Mutating a nanobody against a ferredoxin subunit

The target is the ferredoxin subunit of a nitrite reductase or ring-hydroxylating dioxygenase from Cyclobacteriaceae.

Target sequence: MKEFTVGNSQDQVISLFPERVIKRVALGEKILGVMRVGMEFYAFENSCPHRGASLLQANINGQGEIICPLHQYRFDLKTGQVKAGYCRDLEVFPAILTEDGLKITVPDS

Starting nanobody, numbered sequentially along the chain: QVQLVESGGGVVQPGRSLRLSCAASGFISSNDVMGWYRQAPGKQRELVASIYEAFFVTNYADSVKGRFTISRDNSKNTMYLQMNSLKPEDTAVYYCAKIDVETRSDRTYWGQGTQVTVSS

The two are predicted to dock like this:
Amino acid sequence: MKEFTVGNSQDQVISLFPERVIKRVALGEKILGVMRVGMEFYAFENSCPHRGASLLQANINGQGEIICPLHQYRFDLKTGQVKAGYCRDLEVFPAILTEDGLKITVPDS
Amino acid sequence: QVQLVESGGGVVQPGRSLRLSCAASGFISSNDVMGWYRQAPGKQRELVASIYEAFFVTNYADSVKGRFTISRDNSKNTMYLQMNSLKPEDTAVYYCAKIDVETRSDRTYWGQGTQVTVSS
Repeated sequence: MKEFTVGNSQDQVISLFPERVIKRVALGEKILGVMRVGMEFYAFENSCPHRGASLLQANINGQGEIICPLHQYRFDLKTGQVKAGYCRDLEVFPAILTEDGLKITVPDS
Repeated sequence: QVQLVESGGGVVQPGRSLRLSCAASGFISSNDVMGWYRQAPGKQRELVASIYEAFFVTNYADSVKGRFTISRDNSKNTMYLQMNSLKPEDTAVYYCAKIDVETRSDRTYWGQGTQVTVSS
């Protein structure tokens, strides 16, 4: 596991991630989707597990689930658990806001 | 289209320093990831260092942490790799790279490479 720090402060991180806007963030060899809701952060693989559709413009419903735009597969953003569809769970990554920046942990490649 | 031209390679003794430069001849967005890769004879190309300016992220291979520093000078459209305390195992062709993060395609643009040789 490798930890990355995005930004240099809480205020900078909040400005980097507008409310409920998915940003693509490259961390080492991985490109992640990252989204802020309030002071909570969600980091996830940028492609739908079903057929690889981009999640960059995916909608998030009132149940905290990301919806793949191609086939409407749904995944829980906290756990990655598939909620609608036949595929593996969405890979999600710990993302913790600290005074020094946003700490995101990804597996070693 | 972007063109990347590396310079600053050479032959040096162990323990010495070199600074590599990568001049870009095209648009480089703050959302592009710039990086240095290296390839030694008979080995696969490996990431040495990268800089993702838009999100203030830098990354280094474990073998170069504390010795190498990546930086970028936007006024000169140039990226640098400062290589200190060079070792024989740092001998390789070093490539500048630009990784396009904004699209669904993770296209990488490569320079032609510059040789670094560390030997007594």

The structures and outcomes described here are a model's predictions, plausible but untested by experiment.

1. The predicted outcome of Phe56→Ser, in the binder's CDR2, is a less stable complex. The phenyl ring lies against target Gly7, Gln12 and Leu16, whereas the serine variant cannot be placed reliably. A small hydroxyl group is probably poor cover for that partly nonpolar patch. The starting sequence remains the working design.

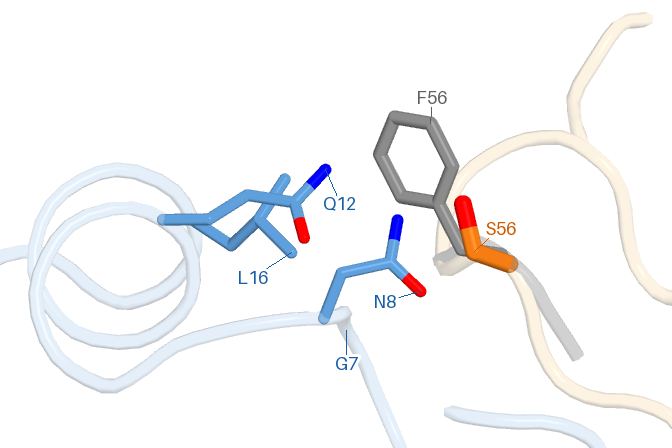
Phe56→Ser beside target Gly7, Gln12 and Leu16, with the old side chain gray, the new one orange and target residues blue. Here and below, any dashes link polar atoms that lie close in one sampled model; some don't hold up in repeat predictions, and the text doesn't count them.

2. Provided Tyr52→Phe is present in CDR2, the binder's hold is predicted to tighten. The ring stays against target Val25 and Ala26 but gives up its hydrogen bond to the backbone of target Arg24. Binder Leu47, Phe55 and Asn59 gain contacts with target Glu29, Lys23 and Gly28, respectively, so removing the hydroxyl may let the whole face settle better. Phe52 joins the working design.

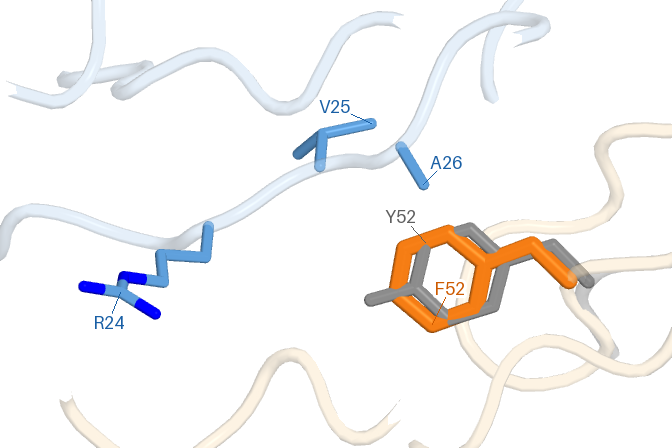
Tyr52→Phe beside target Arg24, Val25 and Ala26.

3. With Phe55→Arg introduced in CDR2, predicted affinity falls sharply. Phe55 nestles among target Val6, Leu16, Phe17, Lys23 and Val25, its backbone hydrogen-bonded to that of target Gly7. Arginine yields no dependable binding mode, presumably because this largely hydrophobic pocket cannot compensate a buried charge. Phe55 stays.

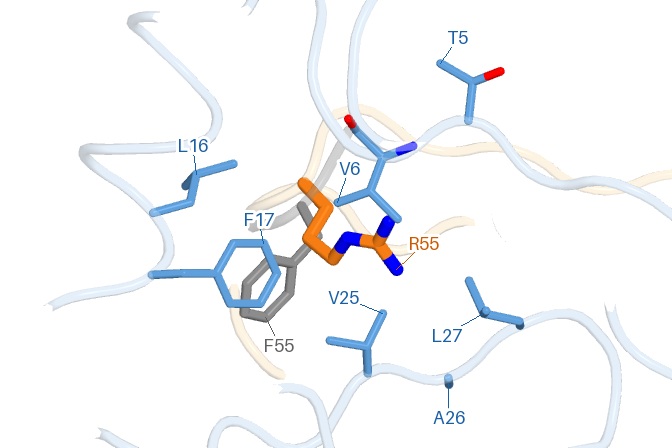
Phe55→Arg laid onto the earlier design's pose, among target Val6, Leu16, Phe17 and Val25.

4. The computed outcome of Phe52→Tyr with the CDR3 mutations Thr103→Ser and Arg104→Pro is a greatly destabilized complex. Beforehand, Phe52 meets target Val25 and Ala26, Thr103 makes a backbone hydrogen bond to target Arg24, and Arg104 rests on target Ser54. The variant's placement is too uncertain to show what fails. Step 2 makes the tyrosine a suspect, but all three changed together, and all are dropped.

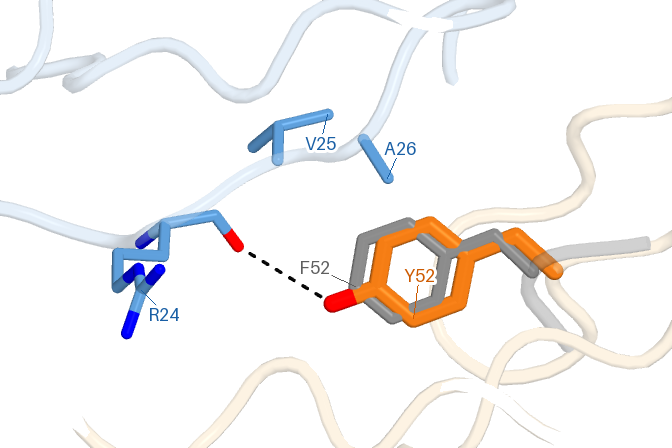
Phe52→Tyr with target Arg24, Val25 and Ala26.

5. Provided Arg104→Pro is the only mutation, the binder's hold is expected to stay about the same. Proline meets target Ser54 as arginine does, so the long, charged side chain appears dispensable, and proline alone does not account for step 4. The working design keeps Arg104.

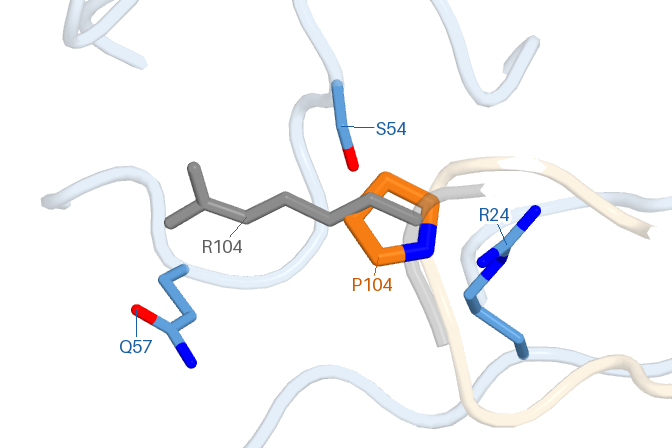
Arg104→Pro near target Arg24, Ser54 and Gln57.

6. With Ile99→Lys introduced in CDR3, predicted affinity rises. Isoleucine only grazes target Ile31, while lysine brushes both that residue and target Glu29. Attraction between the amine and the carboxylate is a reasonable explanation, though such light contact does not establish a salt bridge. Lys99 is carried forward.

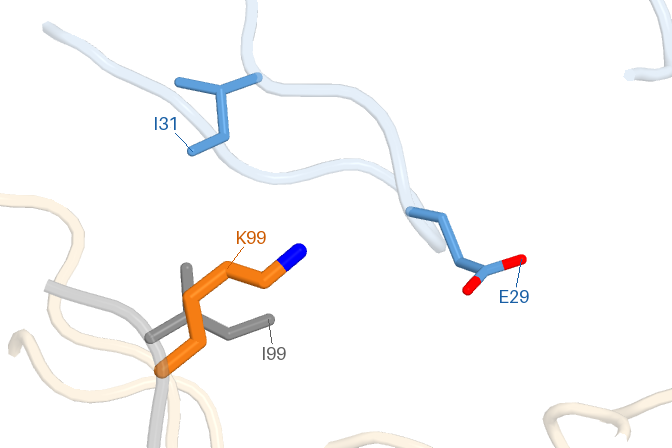
Ile99→Lys near target Glu29 and Ile31.

7. The predicted outcome of Phe52→Tyr, Thr103→Ser and Arg104→Pro, now alongside Lys99, is a less stable complex. Tyr52 regains its bond to the backbone of target Arg24, but Ser103 lacks the backbone hydrogen bond that threonine makes to that arginine. Pro104 has no lasting contact, and binder Leu47 leaves target Glu29. The restored bond apparently fails to repay these losses, and the set is discarded.

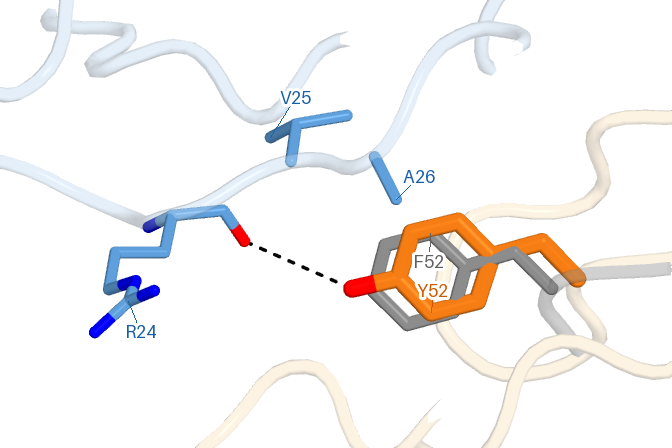
Phe52→Tyr alongside target Arg24, Val25 and Ala26.

8. Provided Ser50→Gly is present in CDR2, the modelled hold loosens. Serine's faint contact with target Gly28 disappears, as does the hydrogen bond from binder Asn59 to target Lys2. Glycine may give the backbone enough freedom to unsettle its neighbors. Ser50 is retained.

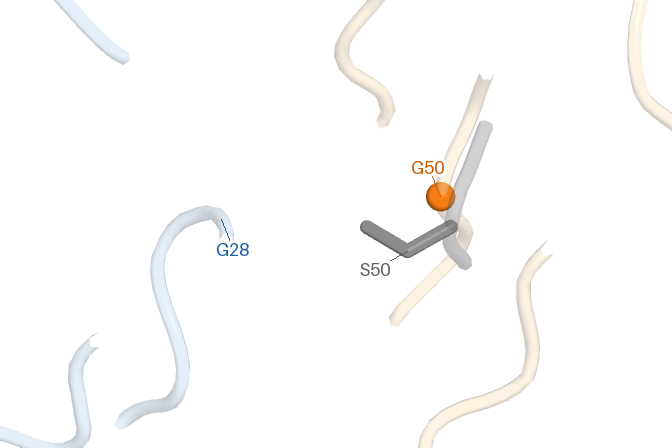
Ser50→Gly near target Gly28.

9. With Phe55→Lys, Phe56→Leu and Asn59→His introduced in CDR2, computed affinity drops steeply. The two rings cover the patch around target Leu16, while Asn59 hydrogen-bonds to target Lys2 and leans on target Phe4. The variant has no trustworthy pose. A charge at position 55 recalls step 3, although this step cannot apportion the blame. None is kept.

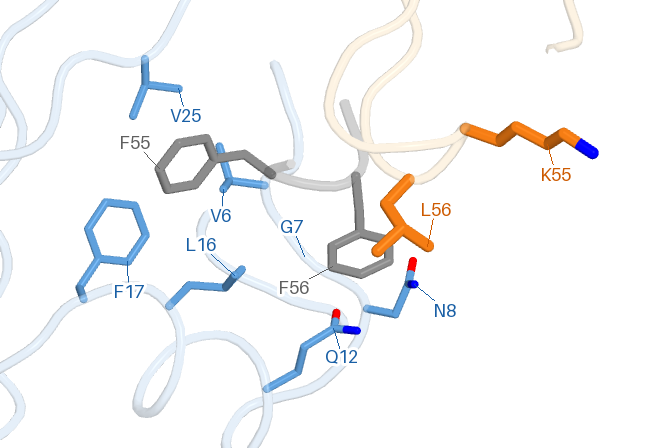
Phe55→Lys and Phe56→Leu laid onto the earlier design's pose, with target Val6, Gln12, Leu16 and Phe17.

10. The predicted outcome of Phe52→Leu is a much less stable complex. Leucine scarcely reaches target Val25 and Ala26, binder Leu47 loses target Glu29, and binder Thr103 loses its backbone bond to target Arg24. Hydrophobicity alone seems insufficient here, and the ring's reach and flat face probably matter. Phe52 stays.

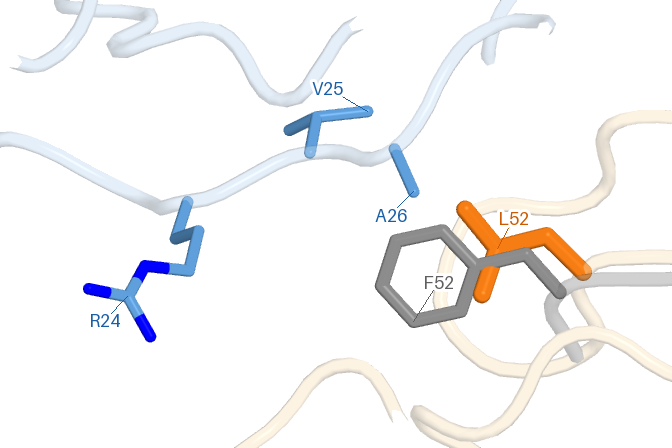
Phe52→Leu beside target Arg24, Val25 and Ala26.

11. Provided Asn59→His is made alone, the predicted hold is essentially unchanged. Histidine gives up the hydrogen bond to target Lys2 but lies against target Lys2, Phe4 and Gly28, perhaps an even trade of polar bonding for surface contact. The working design retains Asn59.

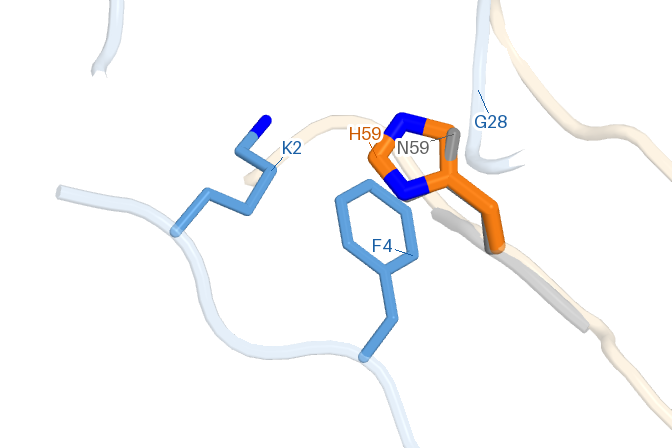
Asn59→His with target Lys2, Phe4 and Gly28.

12. With Ser30→Asp introduced in CDR1, and Arg104→Pro and Arg107→Lys in CDR3, predicted affinity rises. Arg104 only skims target Arg24 and Gln57, proline makes no persistent contact, and positions 30 and 107 have none before or after. The contacts do not explain the gain. All three mutations enter the working design.

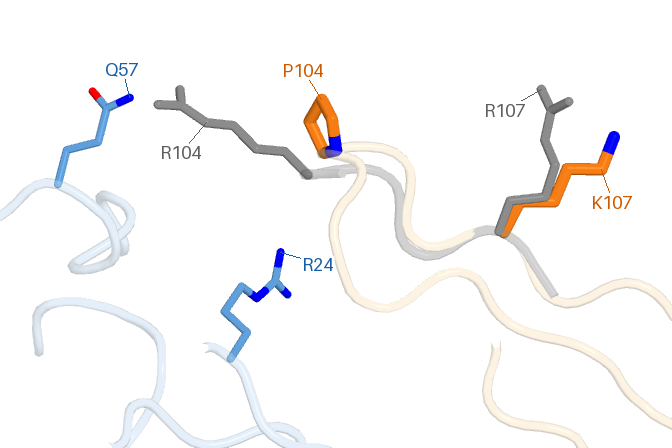
Arg104→Pro and Arg107→Lys, with target Arg24 and Gln57.

13. The computed outcome of Phe55→Leu, Phe56→Trp and Val57→Pro is severe destabilization. These positions form a hydrophobic stretch of CDR2, with Val57 against target Val6 and Leu27, and the model cannot settle on a placement once they change. Resizing both rings could spoil the fit, and proline could distort the backbone, but the effects are inseparable here. The set is dropped.

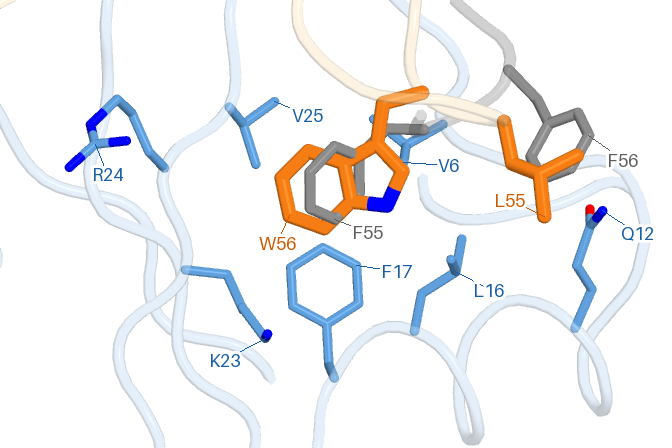
Phe55→Leu and Phe56→Trp among target Val6, Gln12, Leu16, Phe17 and Val25.

14. Provided Phe55→Ile is present with Val101→Tyr and Glu102→Tyr in CDR3, the hold is predicted to loosen greatly. In the working design, Phe55 fills its pocket, Val101 meets target Arg24 through packing and a backbone hydrogen bond, and Glu102 grazes the same arginine. No convincing complex emerges for the variant. Branched isoleucine may fit the pocket poorly, or the tyrosines may crowd the loop. None is carried forward.

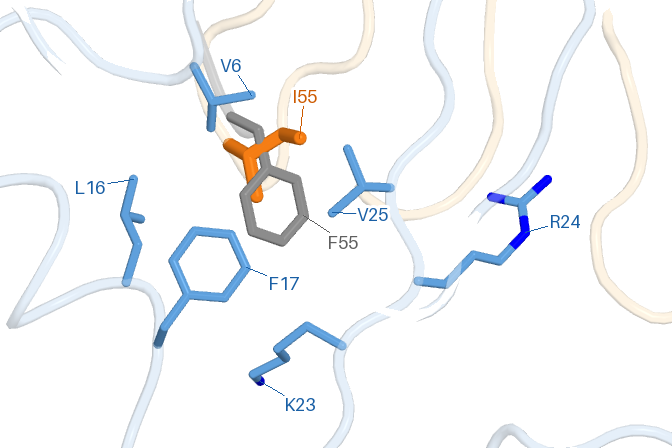
Phe55→Ile among target Val6, Leu16, Phe17 and Val25.

15. With Thr58→Ile introduced in CDR2, and Thr103→Phe and Ser105→Asp in CDR3, modelled affinity rises. Positions 58 and 105 make no sustained target contact in either form, and Phe103, like threonine, only brushes target Arg24. Binder Glu102, however, gains a backbone hydrogen bond to that arginine, suggesting an indirect benefit through loop shape. The three are adopted together.

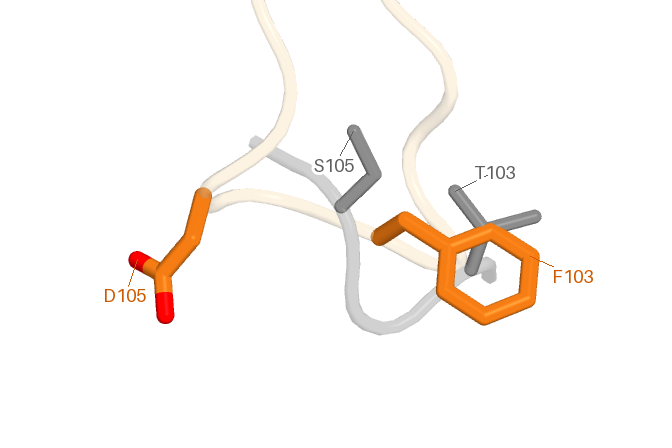
Thr103→Phe and Ser105→Asp, with no target residue close enough to draw.

16. The predicted outcome of Phe52→Tyr on its own is a far less stable complex. The hydrogen bond to the backbone of target Arg24 returns, and binder Asp106 gains a salt bridge to that residue. Yet binder Val33 and Leu47 lose target Ala26 and Glu29, respectively, and Glu102 loses its backbone bond to target Arg24. As step 2 suggests, the hydroxyl seems to buy polar contacts at the expense of the wider fit. Phe52 stays.

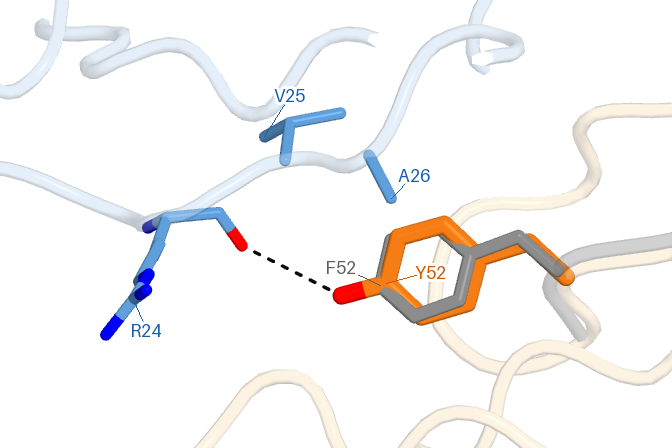
Phe52→Tyr next to target Arg24, Val25 and Ala26.

The best design is the one from step 15, predicted to bind far better than the start and modelled with a confident interface. It carries Ser30→Asp, Tyr52→Phe, Thr58→Ile, Ile99→Lys, Thr103→Phe, Arg104→Pro, Ser105→Asp and Arg107→Lys.

Final sequence: QVQLVESGGGVVQPGRSLRLSCAASGFISDNDVMGWYRQAPGKQRELVASIFEAFFVINYADSVKGRFTISRDNSKNTMYLQMNSLKPEDTAVYYCAKKDVEFPDDKTYWGQGTQVTVSS

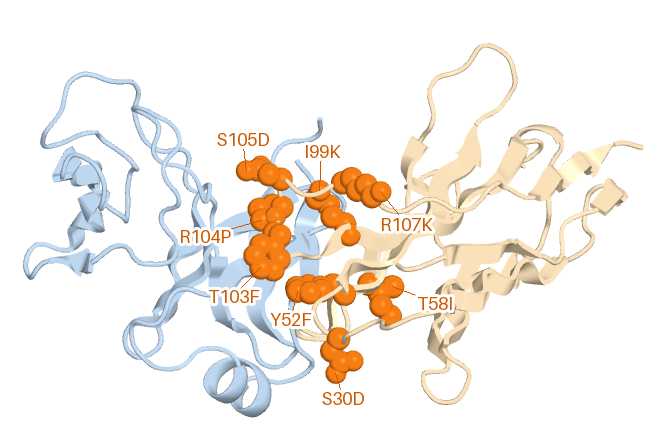
The final complex, with the target pale blue, the binder pale orange and side chains that differ from the start as orange spheres.

Against this target, the predictions favor an interface built on three CDR2 phenylalanines: Phe52 over target Val25 and Ala26, Phe55 in the pocket lined by target Val6, Leu16, Phe17 and Val25, and Phe56 against target Gly7, Gln12 and Leu16. Binder Val57 extends this nonpolar surface to target Leu27. At the edges, they favor serine over glycine at binder position 50, accept asparagine or histidine at 59, and prefer lysine to isoleucine at 99, near target Glu29, which framework Tyr37 and Leu47 also engage. CDR3 tolerates more change, and ends up holding target Arg24 through Val101, Pro104 and the backbone of Glu102.

The predictions argue against tyrosine or leucine at 52, arginine at 55 and serine at 56, and every combination that replaces Phe55 fares much worse. They also caution against adding a hydrogen bond or salt bridge when the price is packing elsewhere on the interface.